Engineer: The target is the porin MspA from Mycolicibacterium smegmatis: GLDNELSLVDGQDRTLTVQQWDTFLNGVFPLDRNRLTREWFHSGRAKYIVAGPGADEFEGTLELGYQIGFPWSLGVGINFSYTTPNILIDDGDITAPPFGLNSVITPNLFPGVSISADLGNGPGIQEVATFSVDVSGAEGGVAVSNAHGTVTGAAGGVLLRPFARLIASTGDSVTTYGEPWNMN

The starting binder is a nanobody: DVQLVESGGGLVQAGGSLRLSCAASGFIFGLSTMYWGRQAPGKGREWVSGIFGREGITAYASSVKGRFTISRDNAKNTLYLQMNNLKPEDTALYYCAKLAIKNGELYEYWGQGTQVTVSS

This is the structural model for those sequences.
């Protein structure tokens, strides 16, 4: 079902809505037993909807990623690592069988490659966009399956939440965040 | 009408370097996710490197990490791949690509590619 959404009315009187659906996020115990390492799997769907004048001519970018909160780092900073999942295209019609996906196209884009980012070495909240795609038209979406990520070097509790963000070509943006997950 | 045109390939000895370019038009370049792929004779396409969205976060296949660097110049609408310490197994047709979702449908765009040949 729908987990979270946010809407914005832009300067062209369009309502921009971004949504997350069917979020599954589960932490796992890292194989190296390093207490500074957090590891998770994530599946979910992100959708956007544009309503109002010129909605069918909407152009923008749909981004997915994670917001990560941590209280401490140990020396050299906190490293984020992410293995790209299979990506499915969600055309936004959740009332038709199969529910929520009228056409499924698996992009041959990122079969298990690793993305790394250095999140700095102080306490705080960081965001990492892990998938981004150009979108046009009044609605669309993507689904991710079995995305895999790790954070290393964080002392204390790590909070993680998935986000979806719609960025219009006009510069307006709207972001919705999922429920925080405590990674210890 | 997305257009992608690769250049900069050629013949190079192992250990050498090349810089590939991809001239792009027909979309908002600085907001786009783009990537490099390659195809060796008789093999399937292999994803090589990507640059994601406005923030420009980069990713690399394990076989090229540390040797290849992806970058872009938004003023010139050009994507680059700097390839260092080339090996014979890097021999392939290299192409730049992008994805777009238009009216709920996925479109993949590729250039014609540029040949890289690495001799021992």
């Amino acid at each position: 079902g729908l987990d979270n959404e946010l809407s914005l009315v832009d300067g062209q009187d369009r309502t921009l809505t971004v949504q997350q659906w069917d979020t599954f996020l589960n932490g796992v115990f890292p194989l190296d037993r390093n207490r500074l390492t957090r590891e998770w799997f994530h599946s979910g769907r992100a959708k956007y909807i544009v309503a109002g004048p010129g909605a069918d001519e909407f152009e923008g970018t749909l981004e997915l990623g994670y917001q990560i909160g941590f209280p401490w780092s140990l020396g050299v900073g906190i490293n984020f690592s992410y293995t790209t999942p299979n990506i499915l295209i969600d055309d936004g019609d959740i009332t038709a069988p199969p529910f929520g996906l009228n056409s499924v196209i698996t992009p041959n884009l990122f079969p298990g490659v690793s993305i790394s980012a250095d999140l700095g070495n102080g306490p705080g909240i960081q965001e990492v966009a892990t998938f981004s795609v150009d979108v046009s038209g009044a609605e669309g979406g993507v689904a991710v399956s079995n995305a895999h990520g790790t954070v290393t070097g964080a002392a204390g509790g790590v909070l993680l939440r998935p986000f979806a963000r719609l960025i219009a070509s006009t510069g307006d943006s709207v972001t919705t965040y999922g429920e925080p997950w405590n990674m210890n | 009408d997305v257009q992608l045109v690769e250049s900069g390939g050629g013949l190079v000895q192992a250990g050498g370097s090349l810089r590939l370019s991809c001239a792009a038009s027909g979309f908002i370049f600085g907001l786009s996710t783009m990537y490099w792929g390659r195809q060796a004779p008789g093999k399937g396409r292999e994803w090589v490197s990507g640059i994601f969205g406005r923030e420009g976060i980069t990713a690399y296949a394990s076989s090229v990490k540390g040797r290849f660097t992806i970058s872009r110049d938004n003023a010139k609408n050009t994507l680059y791949l700097q390839m260092n310490n080339l090996k014979p197994e890097d021999t392939a047709l290299y192409y730049c690509a992008k994805l777009a979702i238009k009216n709920g449908e996925l479109y993949e765009y590729w250039g014609q590619g540029t040949q890289v040949t690495v001799s021992s």

Where do they meet?

Analyst: On target strands and neighboring loops. Numbering each chain sequentially, the binder's CDR3 pairs its backbone with target Asp134 and Ser136, CDR1 hydrogen-bonds to target Ser132 and Asp134, and CDR2 and framework Trp47 cover target Phe110, Val113 and Ile115. All structures and outcomes here are a model's predictions, not laboratory measurements.

Engineer: The opening trial is Ala100→Arg in CDR3, where alanine only grazes target Val133 and Asp134. What happens?

Analyst: Predicted binding is unchanged. Arginine forms a salt bridge with target Asp134, but binder Lys98 already supplies one, so another may add little. The starting sequence remains the working design.

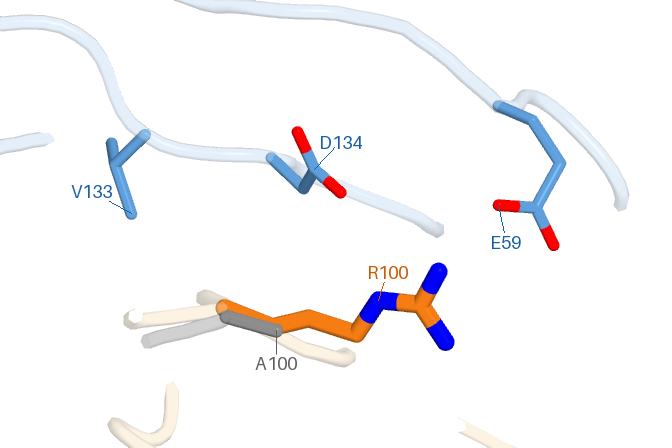
Ala100→Arg, with the old side chain gray, the new one orange, and target Glu59, Val133 and Asp134 blue. Throughout, dashed lines are the polar contacts of just the one model drawn; the text counts only contacts that most of the models share.

Engineer: And Thr33→Ser in CDR1? Threonine rests against target Ser132, hydrogen-bonding to its side chain and backbone.

Analyst: That is computed to be unfavorable. Serine keeps the side-chain bond but loses the backbone one, and binder Trp47 and Phe52 lose hydrophobic contacts. Threonine's methyl may help orient its hydroxyl.

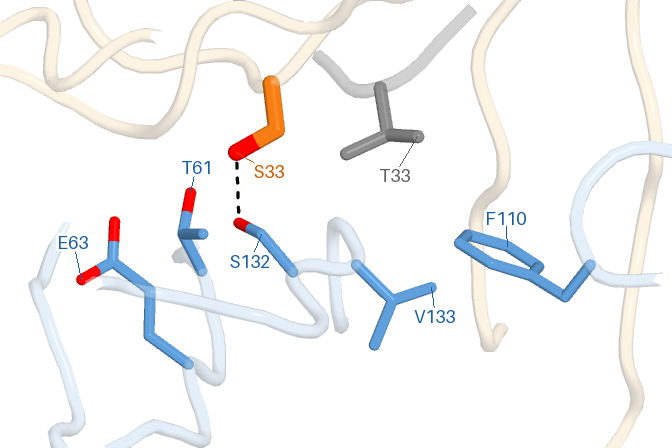
Thr33→Ser beside target Phe110, Ser132 and Val133.

Engineer: What about Tyr35→Trp + Glu108→Asn? The CDR1 tyrosine lies against target Leu109, while the CDR3 glutamate skims target Pro107.

Analyst: Predicted binding is probably reduced. Tryptophan reaches target Phe110 as well as Leu109, and asparagine stays peripheral, but binder Leu99 and Leu106 lose contacts with that loop. The larger ring may crowd it, though either substitution could be responsible.

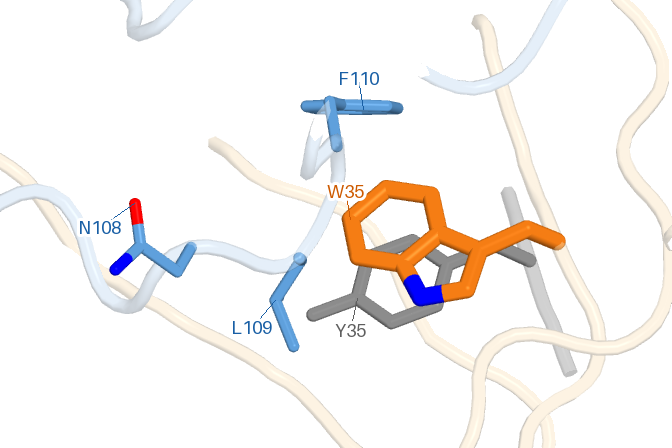
Tyr35→Trp with target Asn108, Leu109 and Phe110.

Engineer: Thr33→Gln also replaces the threonine bonded to target Ser132. How does it fare?

Analyst: It is predicted to be neutral. Glutamine keeps both bonds to target Ser132, perhaps explaining why it is tolerated, and adds one to the Val133 backbone. However, the binder shifts and CDR2 loses packing, which may offset any gain.

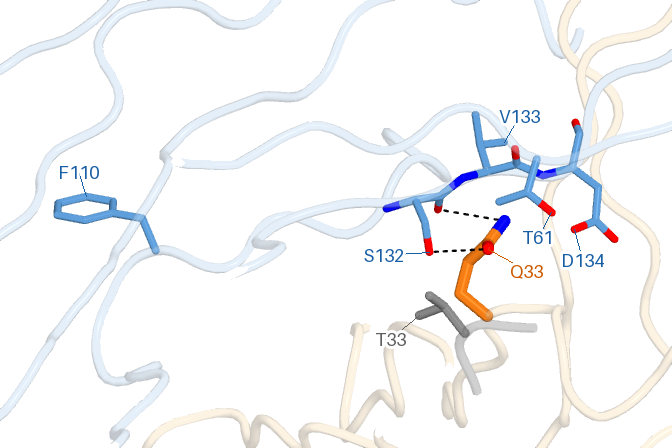
Thr33→Gln near target Ser132, Val133 and Asp134.

Engineer: In CDR3, Ala100→Glu + Lys102→Ser replaces an alanine brushing target Val133 and Asp134 and a lysine brushing target Ser136. Does it matter?

Analyst: The pair is level with the working design by the score. Both new residues hydrogen-bond to target Ser136, but such bonds may simply replace bonds to water.

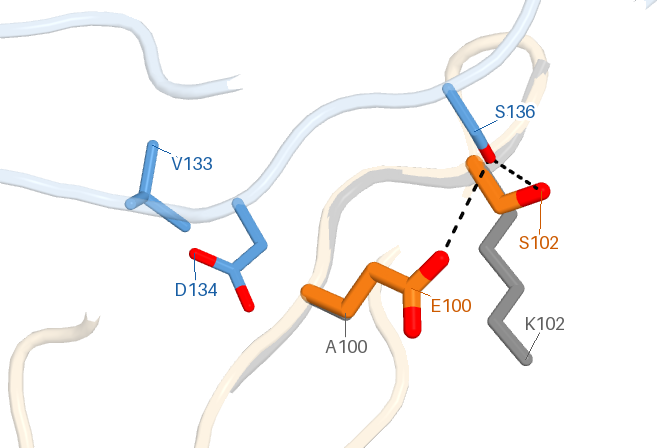
Ala100→Glu + Lys102→Ser alongside target Val133, Asp134 and Ser136.

Engineer: Then Ile101→His? This CDR3 isoleucine packs against target Ile89 and Val133, and its backbone pairs with target Asp134 and Ser136.

Analyst: It is predicted to be strongly deleterious, and the binder has no reliable placement. A polar ring probably suits this hydrophobic patch poorly and may disturb the backbone pairing too.

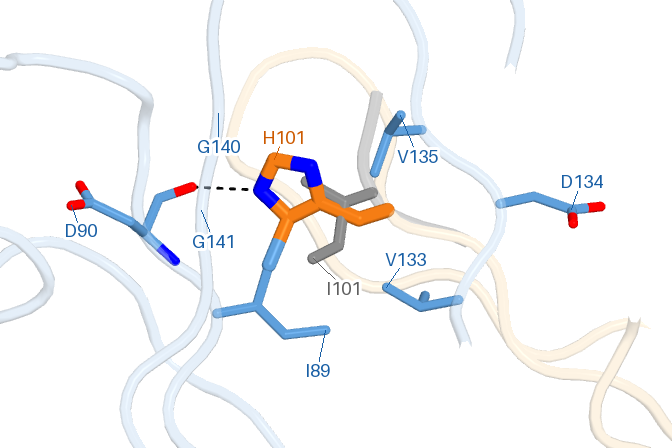
Ile101→His among target Ile89, Val133, Asp134 and Val135.

Engineer: What does Lys102→Asn do, given lysine's faint contact with target Ser136?

Analyst: Predicted binding is reduced. Asparagine hydrogen-bonds to that serine, but the binder moves, and its Phe52 and Arg54 lose their packing on target Phe110, Ile115 and Ile167. The local contacts do not explain the movement.

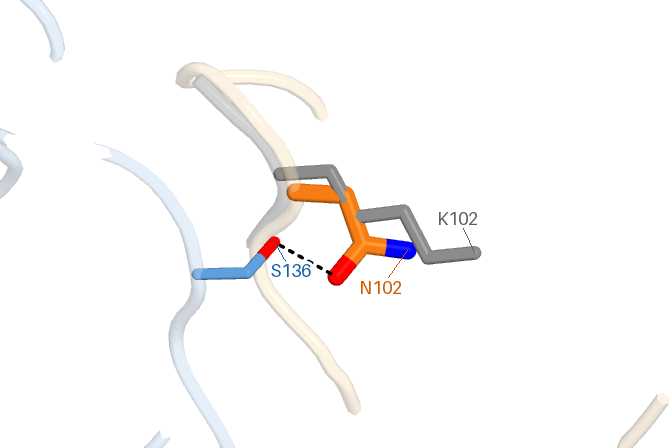
Lys102→Asn next to target Ser136.

Engineer: How about Glu108→Met, at the CDR3 position that only skims target Pro107?

Analyst: It is far inferior by the score, with no dependable binding arrangement. So light a contact cannot explain that. Glutamate might support the shape of CDR3, which would also fit the probable loss in the pair containing Glu108→Asn.

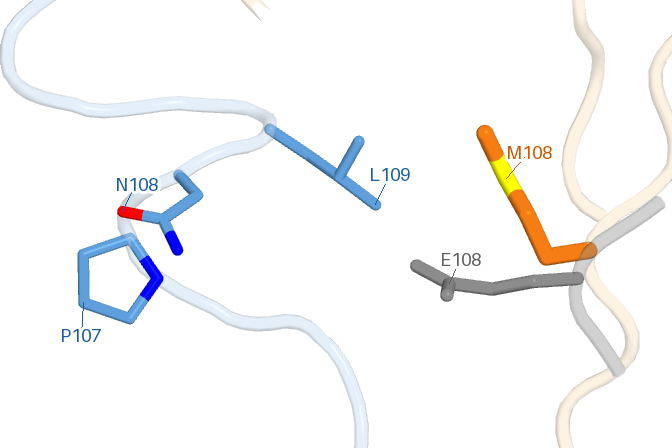
Glu108→Met beside target Pro107, Asn108 and Leu109.

Engineer: Take Leu31→Thr + Ile101→Phe. The CDR1 leucine grazes target Thr61 and Ser132, and the isoleucine sits on target Ile89 and Val133. What follows?

Analyst: Predicted binding is greatly reduced, and the complex cannot be modelled with confidence. Phenylalanine is hydrophobic but may, like histidine, be the wrong shape here. The substitution at binder position 31 could also contribute.

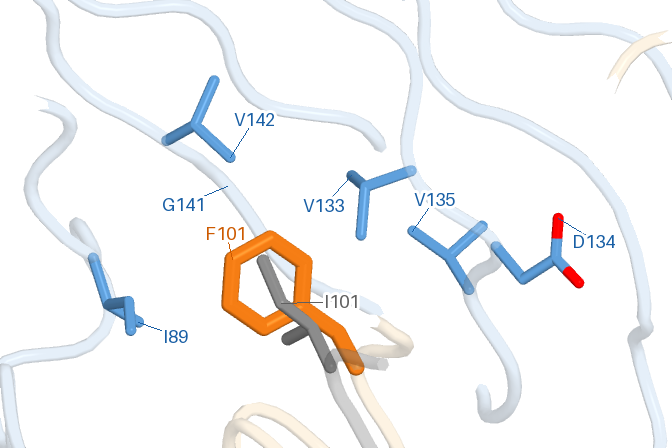
Ile101→Phe among target Ile89, Val133, Val135 and Val142.

Engineer: And Glu55→Tyr + Leu106→Gly? The CDR2 glutamate hardly reaches target Ala129, while the CDR3 leucine covers target Ile89, Ile105 and Pro107.

Analyst: Together they are predicted to be neutral. Tyrosine finds no lasting partner and glycine keeps only glancing contacts. Binder Leu99 now meets target Ile89, and binder Ile101 meets target Val135, possibly compensating.

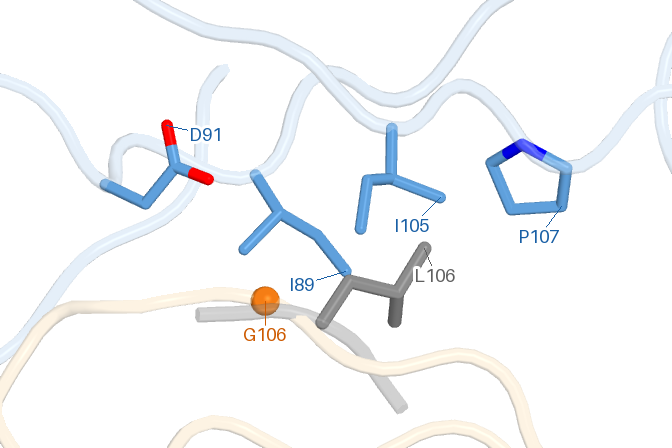
Leu106→Gly with target Ile89, Asp91, Ile105 and Pro107.

Engineer: What of Ile57→Asn + Leu99→Pro? The CDR2 isoleucine brushes target Ile115, Val128 and Ala129, and the CDR3 leucine leans on target Leu109.

Analyst: Predicted binding is unchanged. Asparagine packs against target Ile115 and bonds to the Ala129 backbone, while proline keeps the contact with target Leu109. Binder position 99 apparently does not require leucine.

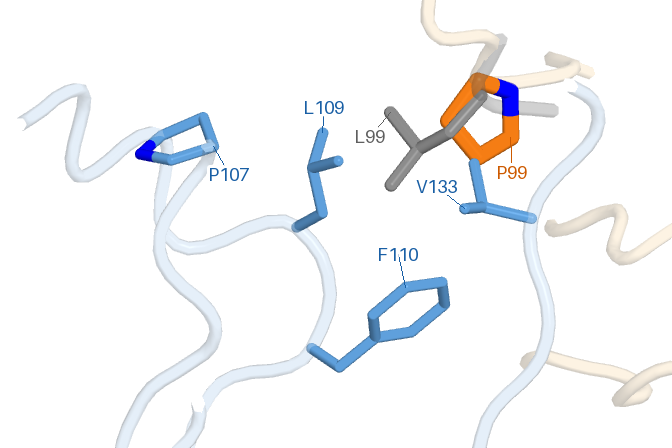
Leu99→Pro near target Pro107, Leu109 and Phe110.

Engineer: Next is Thr58→Asn + Lys98→Arg. The CDR2 threonine lightly touches target Ile115 and Ser116, and the CDR3 lysine forms a salt bridge with target Asp134.

Analyst: The score puts this about even with the working design. Asparagine stays marginal, and arginine preserves the salt bridge while adding packing, suggesting that either positive side chain can serve.

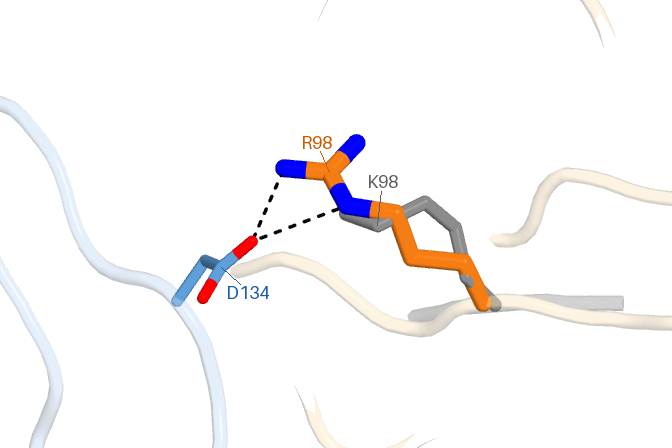
Lys98→Arg beside target Asp134.

Engineer: How does Glu55→Gln + Leu99→Asn compare? The glutamate grazes target Ala129, and the leucine rests on target Leu109.

Analyst: Predicted binding is improved, and this becomes the working design. Glutamine hydrogen-bonds to the backbone of target Glu127 and Ala129, while asparagine retains the contact with target Leu109. An amide can donate bonds that glutamate cannot, and removes a negative charge near an acidic residue. That is a plausible reason, though neither substitution is tested alone.

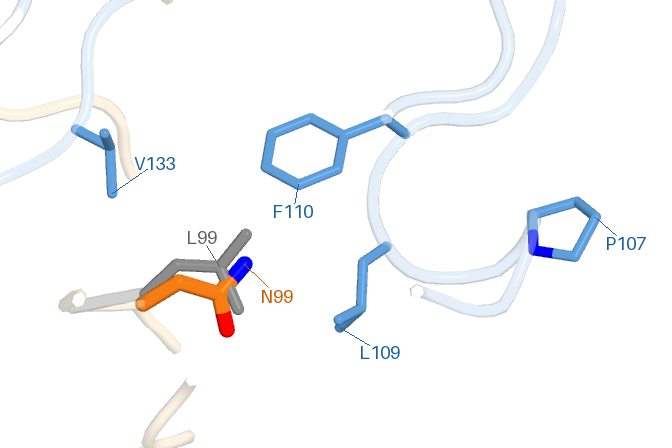
Leu99→Asn with target Pro107, Leu109 and Phe110.

Engineer: Asn99→Asp then changes that new asparagine, which lies against target Leu109. With what result?

Analyst: It is computed to be slightly favorable and is carried forward. Aspartate packs against target Pro107 and Asn108 and hydrogen-bonds to the latter's backbone. Its carboxylate is a good acceptor for a backbone NH, which may help secure this loop.

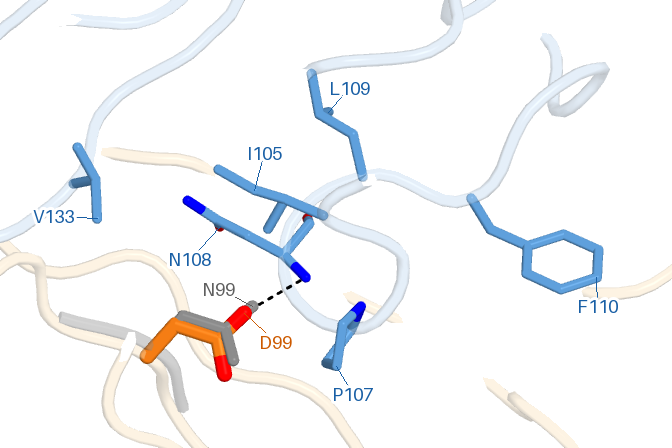
Asn99→Asp beside target Pro107, Asn108 and Leu109.

Engineer: What does Ala100→Arg do in this background, where alanine packs against target Asp134?

Analyst: Again it is predicted to be neutral, so alanine stays. The salt bridge to target Asp134 forms, but binder Tyr35, Phe52 and Asp99 lose packing along target Pro107 to Leu109, perhaps cancelling the benefit.

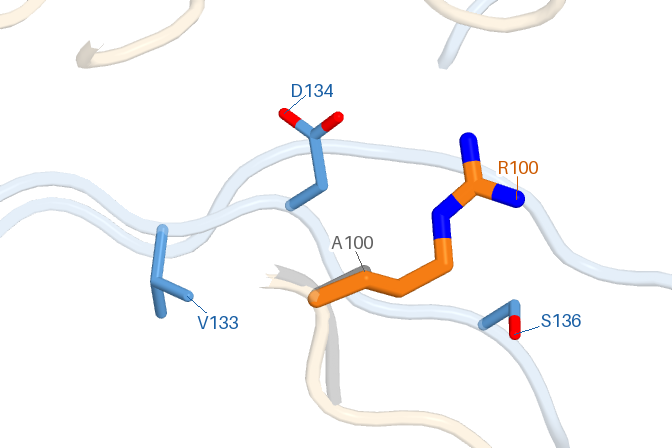
Ala100→Arg alongside target Val133, Asp134 and Ser136.

Engineer: And Ile28→Thr in CDR1, where isoleucine rests on target Ser169?

Analyst: Predicted binding is unchanged. Threonine makes no persistent contact, while binder Tyr35, Trp47 and Asp99 gain hydrogen bonds to target Asn108. The isoleucine's contact seems dispensable, but the working design keeps it.

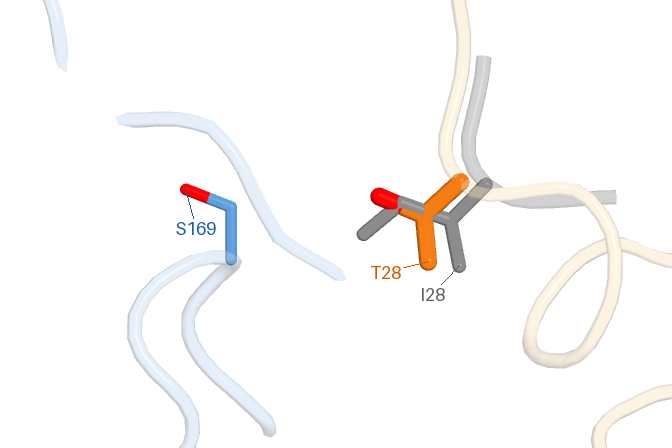
Ile28→Thr near target Ser169.

Engineer: Its neighbor only brushes target Asp134. What comes of Phe27→Lys?

Analyst: It is neither superior nor inferior by the score, and is not kept. Lysine forms a salt bridge with target Glu59, but packing along target Pro107 to Leu109 is lost, so this may be another even exchange.

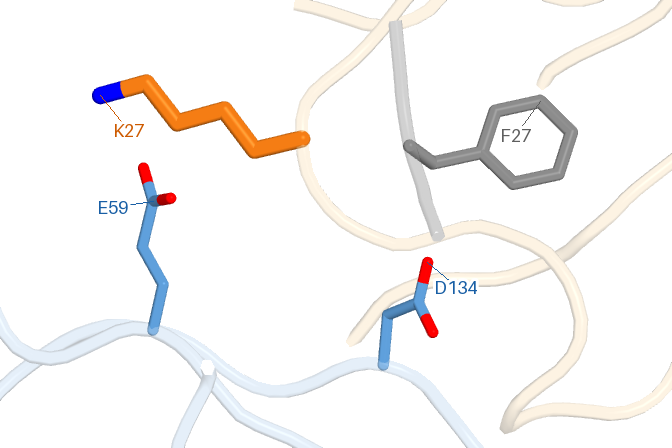
Phe27→Lys with target Glu59 and Asp134.

Engineer: What about Phe52→Ile + Lys102→Arg? The CDR2 phenylalanine now lies on target Leu109, and the lysine still grazes target Ser136.

Analyst: The pair is predicted to be beneficial and joins the working design. Isoleucine contacts target Leu109, Thr130 and Phe131, while arginine remains peripheral. Binder Ile57 gains packing on target Val128, and binder Asp99 adds hydrogen bonds to target Thr106 and Asn108. A smaller, branched side chain may fit better between loop and strand, though arginine's share cannot be separated.

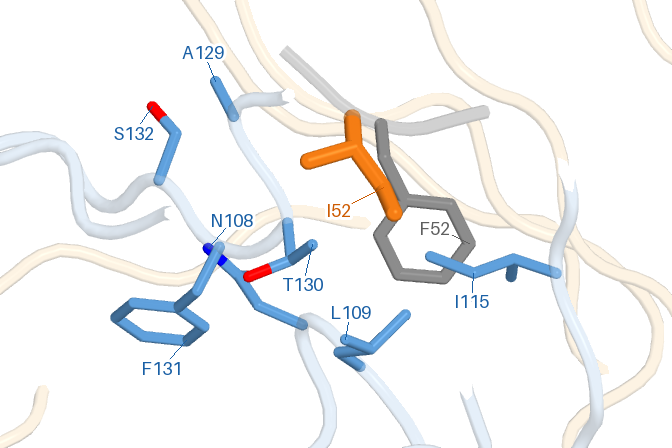
Phe52→Ile among target Leu109, Ile115, Thr130 and Phe131.

Engineer: Which design is best overall?

Analyst: The one carrying Phe52→Ile + Glu55→Gln + Leu99→Asp + Lys102→Arg. It is far superior to the start by the score, and its interface is confidently predicted: DVQLVESGGGLVQAGGSLRLSCAASGFIFGLSTMYWGRQAPGKGREWVSGIIGRQGITAYASSVKGRFTISRDNAKNTLYLQMNNLKPEDTALYYCAKDAIRNGELYEYWGQGTQVTVSS

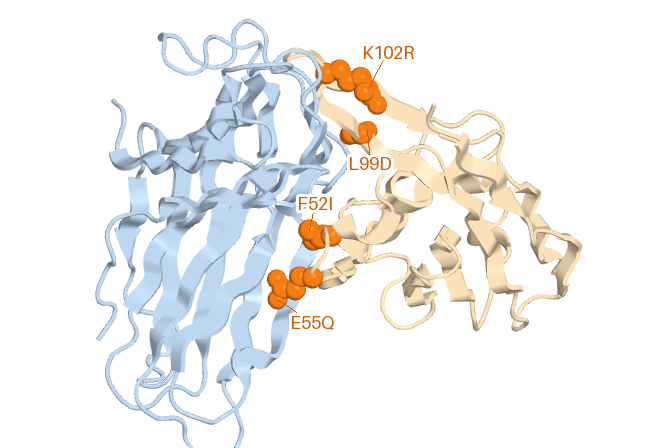
The whole final complex, with the target pale blue, the binder pale orange, and side chains that differ from the start as orange spheres.

Engineer: So what does this target want from a binder?

Analyst: The predictions favor a CDR3 whose backbone, at Ile101 and Asn103, pairs with target Asp134 and Ser136. They favor a branched aliphatic side chain at binder position 101 against target Ile89, Val133 and Val135, and accept lysine or arginine at 98 facing target Asp134. Binder position 33 does best reaching the target Ser132 backbone, as threonine and glutamine do, while framework Trp47 covers target Phe110 and Val113.

A small hydrogen-bond acceptor at binder position 99 suits the target loop around Asn108, with aspartate slightly ahead of asparagine. The best design also has an amide at 55 bonding to target backbone and a compact hydrophobic residue at 52, although each arrives with a second substitution.

The predictions argue against histidine and possibly phenylalanine at binder position 101, serine at 33, asparagine at 102 and methionine at 108, the last two despite the original residues' scant contacts. Extra salt bridges from binder positions 27 and 100 bring no predicted gain, so a new contact should be weighed against the packing lost elsewhere.